Biochemist: The target is a disulfide bond formation protein of the DsbB family from Campylobacter showae, possibly only one domain of it.

Target sequence: MEFYRPALLTIRAKKQYVLTLAKDPQSTYMYMITVPNERAKNLILIKVDSKDKMLSGETIVTSGLALKDKRDLKDYYVTAGDVAGGKFLAYSKNYNTLLVIDLAEAKVVDAYAMQQIGDISGMAIKGGSIYALAHKDGKVNVVELNNPLGE

The binder is a nanobody, numbered straight along its chain.

Starting nanobody: QVQLVETGGGLVQAGGSLRLSCAASGRTFSRYNMAWFRQAPGTEREFVALIRLGGRTDYADSVKGRFVISRDNDKNMAYLQMNSLKSEDTAIYYCGATTKVIAVGDIPPSQYDYWGQGTQVTVSS

Backbone model:
Amino acid sequence: MEFYRPALLTIRAKKQYVLTLAKDPQSTYMYMITVPNERAKNLILIKVDSKDKMLSGETIVTSGLALKDKRDLKDYYVTAGDVAGGKFLAYSKNYNTLLVIDLAEAKVVDAYAMQQIGDISGMAIKGGSIYALAHKDGKVNVVELNNPLGE
Amino acid sequence: QVQLVETGGGLVQAGGSLRLSCAASGRTFSRYNMAWFRQAPGTEREFVALIRLGGRTDYADSVKGRFVISRDNDKNMAYLQMNSLKSEDTAIYYCGATTKVIAVGDIPPSQYDYWGQGTQVTVSS
């Protein structure tokens, strides 16, 4: 008899509100973006094998050459994202920017400014579209955006 | 960081066709959503057509079925094929560009960072 059964995995995360969970539909992997403590300047890519229910990786996300400014990745404040085509598309609240993180290298390989649609709390990628859960003016809208990586 | 130059405008009879071209200078053309807007005297600039990153297109209701937007990333060109032209299509046509991820169906001019000088299209009846 199990006394604690809702948790698949327990990860210590502190303070900075950077958690999004995405399932790769083409593998058994799930991915998360976190900030592990208040002093960290980095984002962490956490990889979990849902089949084995085990932590498969915990990797510092690097900015690569795609980001020209010298912002710390923590300061982007990722609030939503999804996985498709070997990439994690992560929304930055602080800069209203969609980060493209390569899953294999844990590296930001591209970034796109976004139209201002409100506070985004959720995302889903389907083909050539991104569906975002956007909070604006006391309303919650599902907004369809173009997927910059194509279908 | 991109310069846009429209060409292909001119005088055409109603029912005729015209193809506008937007030449972009700069190294990152493939990163731009490309749009056509138009402005008749005494009016605000209005949306005509958009080809997004990823290839999705959108059209104003007034031009659907008559106009076709396309792009050639190898040549840094966007095109507007205008068929079955009407006198109300008379306007200065502007090419606009932005690298933003933008909402489907929300096409305000304020989302575009770069504009060409415009090309006049005049449709005679």

How does it sit?

Structural biologist: Mostly by its third loop, CDR3. Val101 nestles among the target's Tyr112, Met114, Leu145, Asn146 and Pro148, and the loop's backbone pairs with target residues 113, 115, 144 and 146. At the sides, the binder's Arg31 forms a salt bridge with Asp110 and its Arg56 another with Glu144. These structures, and every change in binding we discuss, come from a computational model; none of it has been observed in an experiment.

Biochemist: The first mutant is R31M/G54P/R56N. Arg31 also hydrogen-bonds to the backbone of the target's Ala111 and lies on Tyr112, while Gly54 only grazes Asn147, Pro148 and Gly150. Were the binder to carry these changes, how would it fare against the incumbent?

Structural biologist: Likely much worse, by the prediction, so the incumbent stays. The model finds no reliable placement for the new side chains. One plausible factor is that Asn56 has no charge to offer Glu144, but the three changes can't be separated.

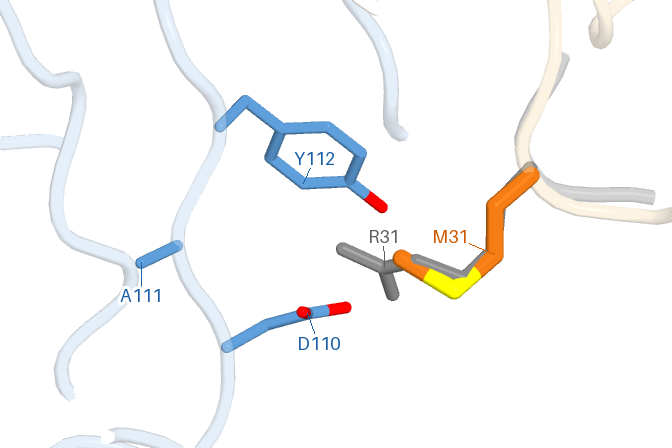
Close-up of R31M laid onto the earlier design's pose, old side chain gray, new one orange, with the target's Asp110, Ala111 and Tyr112 in blue. Dashes in these pictures mark polar contacts in a single prediction; the text follows the consensus of the predictions, so the two can differ.

Biochemist: Next is R31Q/L53H/R56A. Leu53 rests on the target's Tyr112 and Pro148, and the two arginines hold their salt bridges. Does this mutant outperform the incumbent at binding?

Structural biologist: No, it is predicted to underperform by a wide margin, and the incumbent stands. Again no dependable contacts emerge. Ala56 is small and neutral, so losing the positive charge near Glu144 may contribute, though the other changes could matter as much.

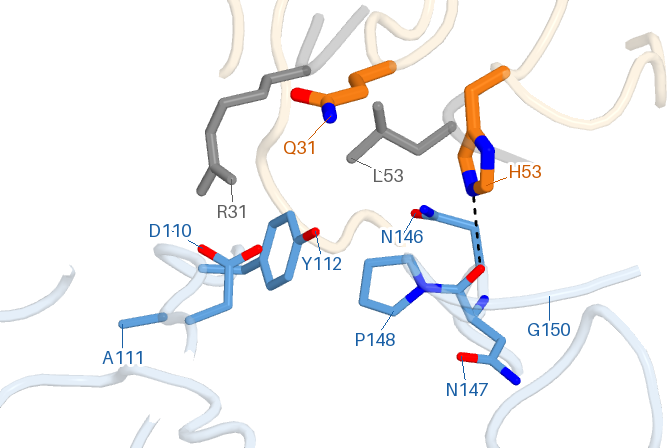
Close-up of R31Q and L53H, with the target's Asp110, Tyr112, Asn146 and Pro148 among the residues drawn.

Biochemist: Consider R56Y/I102H/V104Y. Ile102 and Val104 pair through their backbones with the target's Asn146 and Glu144, Val104 also touches Glu144, and Arg56 has its salt bridge there. Is this a favourable combination?

Structural biologist: Unfavourable, and strongly so in the model; the incumbent is unchanged. The binding arrangement is no longer predicted with confidence. Perhaps two bulkier, more polar side chains in CDR3 disturb the paired stretch, but the mutant doesn't isolate them from R56Y.

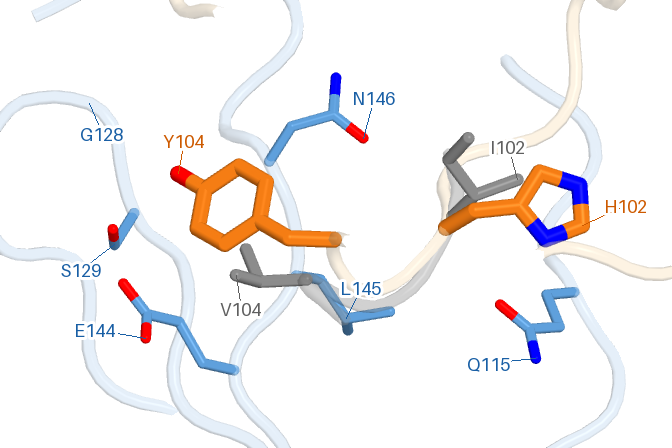
Close-up of I102H and V104Y laid onto the earlier design's pose, with the target's Gln115, Glu144, Leu145 and Asn146 among the residues drawn.

Biochemist: Now L53F/R56E/K100T. Leu53 touches Tyr112 and Pro148, Arg56 pairs with Glu144, and Lys100 lies against the target's Ala113. Is the interaction likely to be reinforced?

Structural biologist: No, likely undermined, and severely, according to the prediction. The incumbent remains, and the mutant's contacts can't be trusted. Glu56 would put a negative charge near the target's own Glu144, so repulsion is a reasonable suspect, if not a proven one.

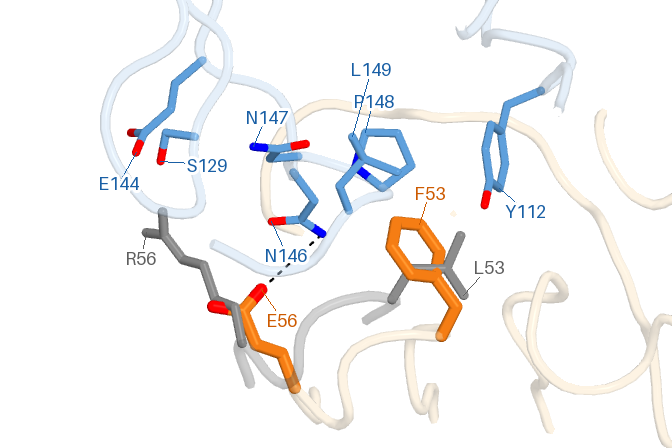
Close-up of L53F and R56E, with the target's Tyr112, Glu144, Asn146 and Pro148 among the residues drawn.

Biochemist: R56E returns in R56E/I102S/D106E. Besides Arg56's salt bridge, this alters Ile102, whose backbone bonds with Asn146, and Asp106, which hydrogen-bonds to the target's Gln115. Would this mutant outcompete the incumbent?

Structural biologist: Plausibly it would lose, with a large predicted drop, so nothing carries forward. No clear interface is modelled. The same clash of like charges at Glu144 may be at work, but I102S and D106E share the blame.

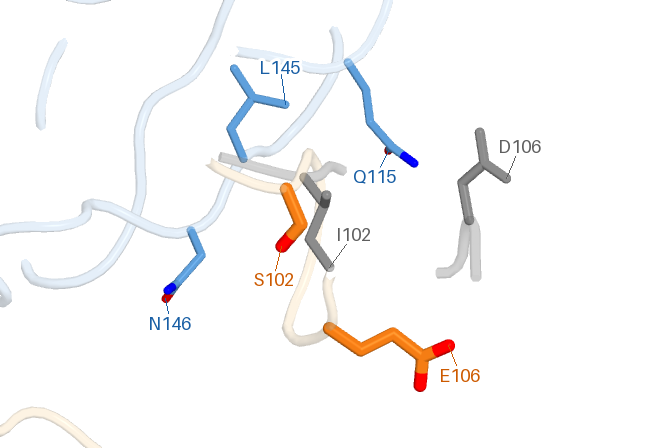
Close-up of I102S and D106E, with the target's Gln115, Leu145 and Asn146.

Biochemist: Here is a single change, V101Y, at the centre of CDR3. Val101 touches Tyr112, Met114, Leu145, Asn146 and Pro148, and its backbone pairs with Ala113 and Gln115. Is the effect on binding increased, decreased or unchanged?

Structural biologist: Decreased, and greatly, in the prediction; the incumbent keeps Val101. With nothing else altered, this change alone accounts for the drop. The model offers no firm pose, and the likely reason is size: tyrosine is much larger than valine, in a spot hemmed in by target residues.

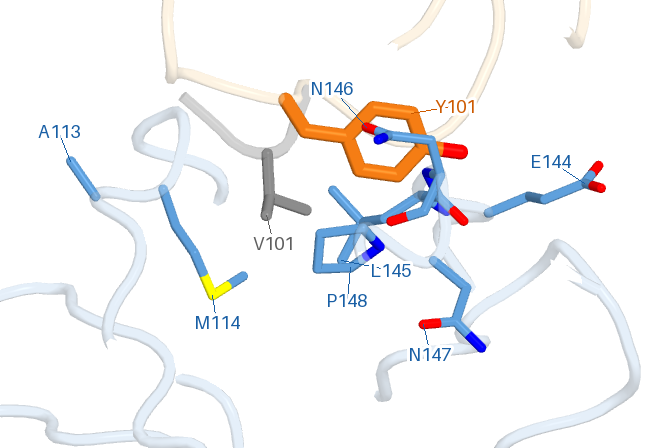
Close-up of V101Y laid onto the earlier design's pose, with the target's Ala113, Met114, Leu145, Asn146 and Pro148 among the residues drawn.

Biochemist: Then L53N/G54N/Q111E. Leu53 touches Tyr112 and Pro148, Gly54 makes only slight contact, and Gln111 lies against Gln115. Were the binder to carry these, how would it compare?

Structural biologist: Likely better than the incumbent, so all three changes carry forward. In the model, Asn53 hydrogen-bonds to the target's Asn146 and to the backbone of Pro148, Asn54 also bonds to Asn146, and Glu111 reaches the backbone of Gln116. Some bonds disappear, including Asp106 to Gln115. Short polar side chains probably suit this polar edge, but the credit belongs to the group.

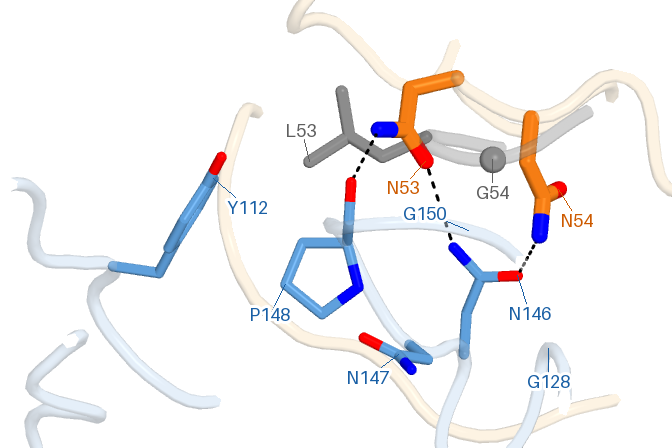
Close-up of L53N and G54N, with the target's Tyr112, Asn146, Asn147 and Pro148 among the residues drawn.

Biochemist: On that new incumbent, take R52D/T99D/V101F. Arg52 lies on Asn146, Thr99 lightly meets Tyr112, and Val101 now touches Leu98 as well as Tyr112, Met114, Leu145 and Pro148. Does it outperform?

Structural biologist: No, it is expected to underperform badly, and the incumbent holds. No trustworthy contacts remain. Phenylalanine is another large ring at position 101, which may again be too big, although two new acids arrive with it.

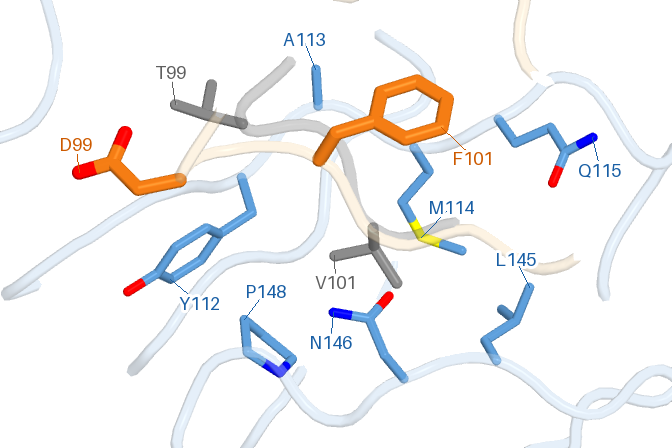
Close-up of T99D and V101F, with the target's Tyr112, Met114, Leu145 and Pro148 among the residues drawn.

Biochemist: What about R31Y/N53Q/R56S? Arg31 has its salt bridge to Asp110, Asn53 its bonds to Asn146 and the Pro148 backbone, and Arg56 now hydrogen-bonds to the target's Ser129 besides pairing with Glu144. Is this favourable?

Structural biologist: Unfavourable, by a large predicted margin; the incumbent stays put. The model can't place the mutant securely. Ser56 is neutral and short, so it can't replace arginine's charge, but the contributions of the three changes remain tangled.

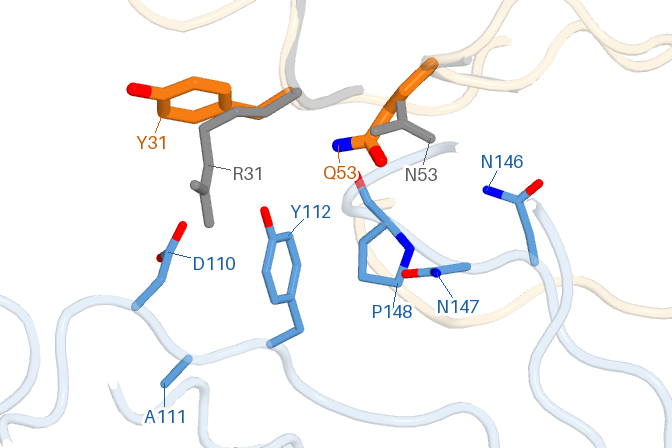
Close-up of R31Y and N53Q laid onto the earlier design's pose, with the target's Asp110, Tyr112, Asn146 and Pro148 among the residues drawn.

Biochemist: And R56Q/V101W/V104R? Arg56 bonds to Ser129 and Glu144, Val101 sits in its cluster of target residues, and Val104 pairs with Glu144 through its backbone. Is binding likely to be reinforced?

Structural biologist: No, likely undermined, and heavily, in the model's view. The incumbent continues, with no settled interface for the mutant. Tryptophan is the largest side chain of all, so crowding at 101 is a fair inference, not an isolated cause.

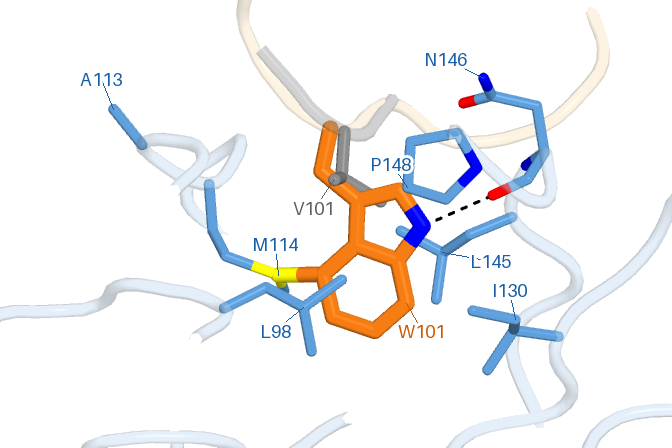
Close-up of V101W, with the target's Leu98, Met114, Leu145 and Pro148 among the residues drawn.

Biochemist: V101Y can be tried alone again, now beside Asn53, Asn54 and Glu111. Val101 still touches Leu98, Tyr112, Met114, Leu145 and Pro148. Would this mutant outcompete the incumbent?

Structural biologist: Plausibly it would lose, and the predicted loss is again large. Val101 stays. No convincing pose appears, so the altered surroundings don't rescue tyrosine. Its bulk remains the simplest explanation.

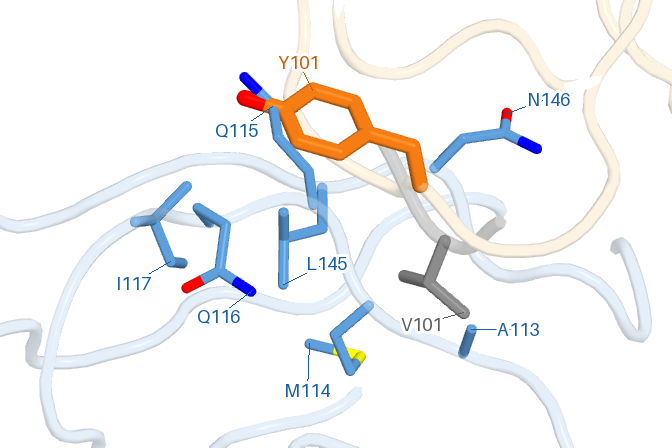
Close-up of V101Y laid onto the earlier design's pose, with the target's Ala113, Met114, Gln115, Leu145 and Asn146 among the residues drawn.

Biochemist: Another single change is V104L. Val104 touches Glu144 and pairs with it backbone to backbone. Increased, decreased or unchanged?

Structural biologist: Increased, in the prediction, and Leu104 joins the incumbent. Oddly, Leu104 itself shows only faint contact with Glu144. Instead the binder's Arg52 gains a salt bridge to Glu144, a hydrogen bond to that residue's backbone and contact with Leu145, while Asn53 and Asn54 each lose a bond. The gain may come through Arg52's added charge pairing, but the contacts don't show how leucine brings that about.

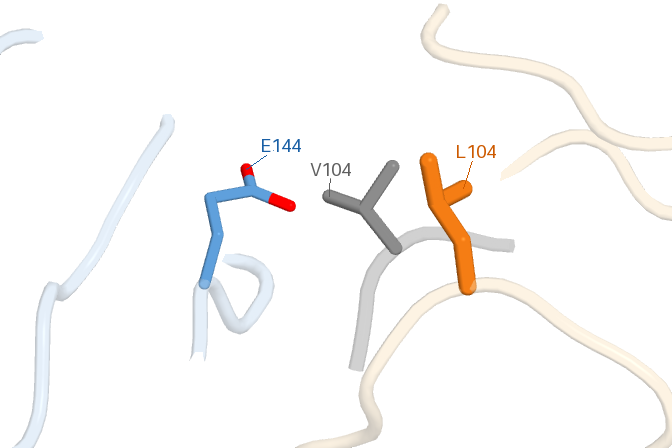
Close-up of V104L, with the target's Glu144.

Biochemist: Next, R31W/R52Q/L104F. Arg31 pairs with Asp110 and hydrogen-bonds to Tyr112, Arg52 has those new Glu144 contacts and also touches Leu145 and Asn146, and Leu104 only skims Glu144. How would it fare?

Structural biologist: Likely far worse than the incumbent, which is retained. In the model Trp31 makes no lasting contact, Gln52 keeps only Asn146, and Phe104 does lie on Glu144. Loss of positive charge at 31 and 52 could play a part, but the contacts don't settle which change does the harm.

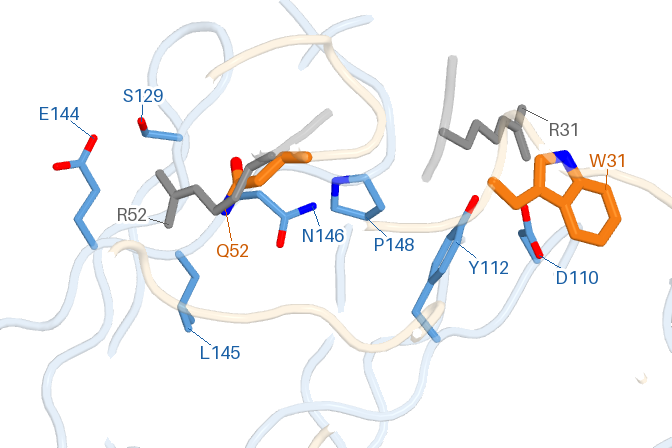
Close-up of R31W and R52Q, with the target's Asp110, Tyr112, Glu144 and Asn146 among the residues drawn.

Biochemist: Then R52T/R56K/D58N. Arg52 and Arg56 both form salt bridges with Glu144, and Asp58 has no steady contact. Does this mutant outperform the incumbent?

Structural biologist: Yes, it is predicted to outperform, and all three changes carry forward. Thr52 still touches Asn146. Lys56 gives up Glu144 but hydrogen-bonds to the backbone of Gly127 and lies on Gly128; Asn58 touches nothing steadily. Nearby, the binder's Asn33 meets Asn146, and Asn53 regains the Pro148 backbone. Lysine keeps a positive charge at 56, which may help, but the gain can't be assigned to one change.

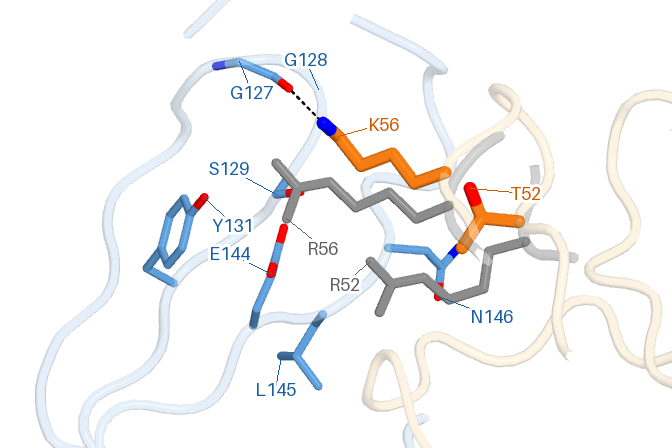
Close-up of R52T and R56K, with the target's Gly127, Gly128, Glu144 and Asn146 among the residues drawn.

Biochemist: Consider R31T alone. Arg31 has its salt bridge to Asp110, plus a hydrogen bond to Tyr112 and contact with its side chain. Is this a favourable change?

Structural biologist: Neutral, neither favourable nor harmful as far as the model can tell, so the incumbent keeps Arg31. Thr31 makes no steady contact at all. Perhaps the salt bridge earns little overall, since charged groups must shed water to pair.

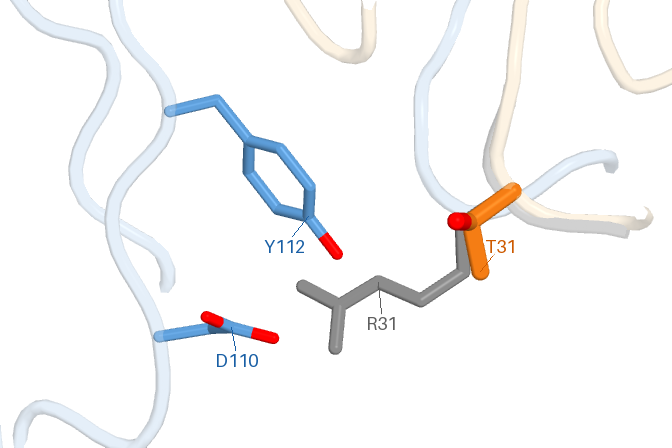
Close-up of R31T, with the target's Asp110 and Tyr112.

Biochemist: So which design stands as the overall best?

Structural biologist: The one carrying R52T, L53N, G54N, R56K, D58N, V104L and Q111E, with Arg31 kept. It is predicted to bind far better than the starting design, through an interface modelled with confidence.

Final nanobody: QVQLVETGGGLVQAGGSLRLSCAASGRTFSRYNMAWFRQAPGTEREFVALITNNGKTNYADSVKGRFVISRDNDKNMAYLQMNSLKSEDTAIYYCGATTKVIALGDIPPSEYDYWGQGTQVTVSS

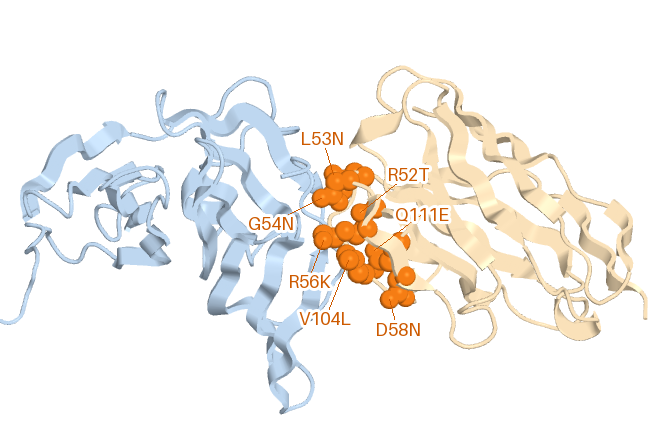
The whole final complex, target pale blue and nanobody pale orange, with side chains that differ from the start as orange spheres.

Biochemist: What, then, does this target want from a binder?

Structural biologist: The predictions favor a compact, greasy side chain at 101, among the target's Leu98, Tyr112, Met114, Leu145 and Pro148. Valine serves; tyrosine fails alone in two backgrounds, and phenylalanine and tryptophan fail in company. Around it, CDR3 should keep its backbone pairing with residues 113, 115, 144 and 146. Leucine is favored at 104, while tyrosine, arginine and phenylalanine there appear only in losing groups.

Biochemist: And the CDR2 side?

Structural biologist: Short, polar side chains look right at 53 and 54, where asparagines meet Asn146 and the backbone near Pro148 and Gly128. Position 56 seems to want a positive charge: arginine and lysine both serve, while every neutral or acidic replacement sits in a losing group. Threonine is accepted at 52, in a winning group. Position 31 is more forgiving, since threonine matches arginine there.

Biochemist: What should a designer avoid?

Structural biologist: Above all, large rings at 101. More tentatively, avoid acids at 56 facing Glu144, and polar replacements for Ile102, because those were only ever predicted alongside other changes. And don't count salt bridges as a score: the best design has fewer than the one it replaced.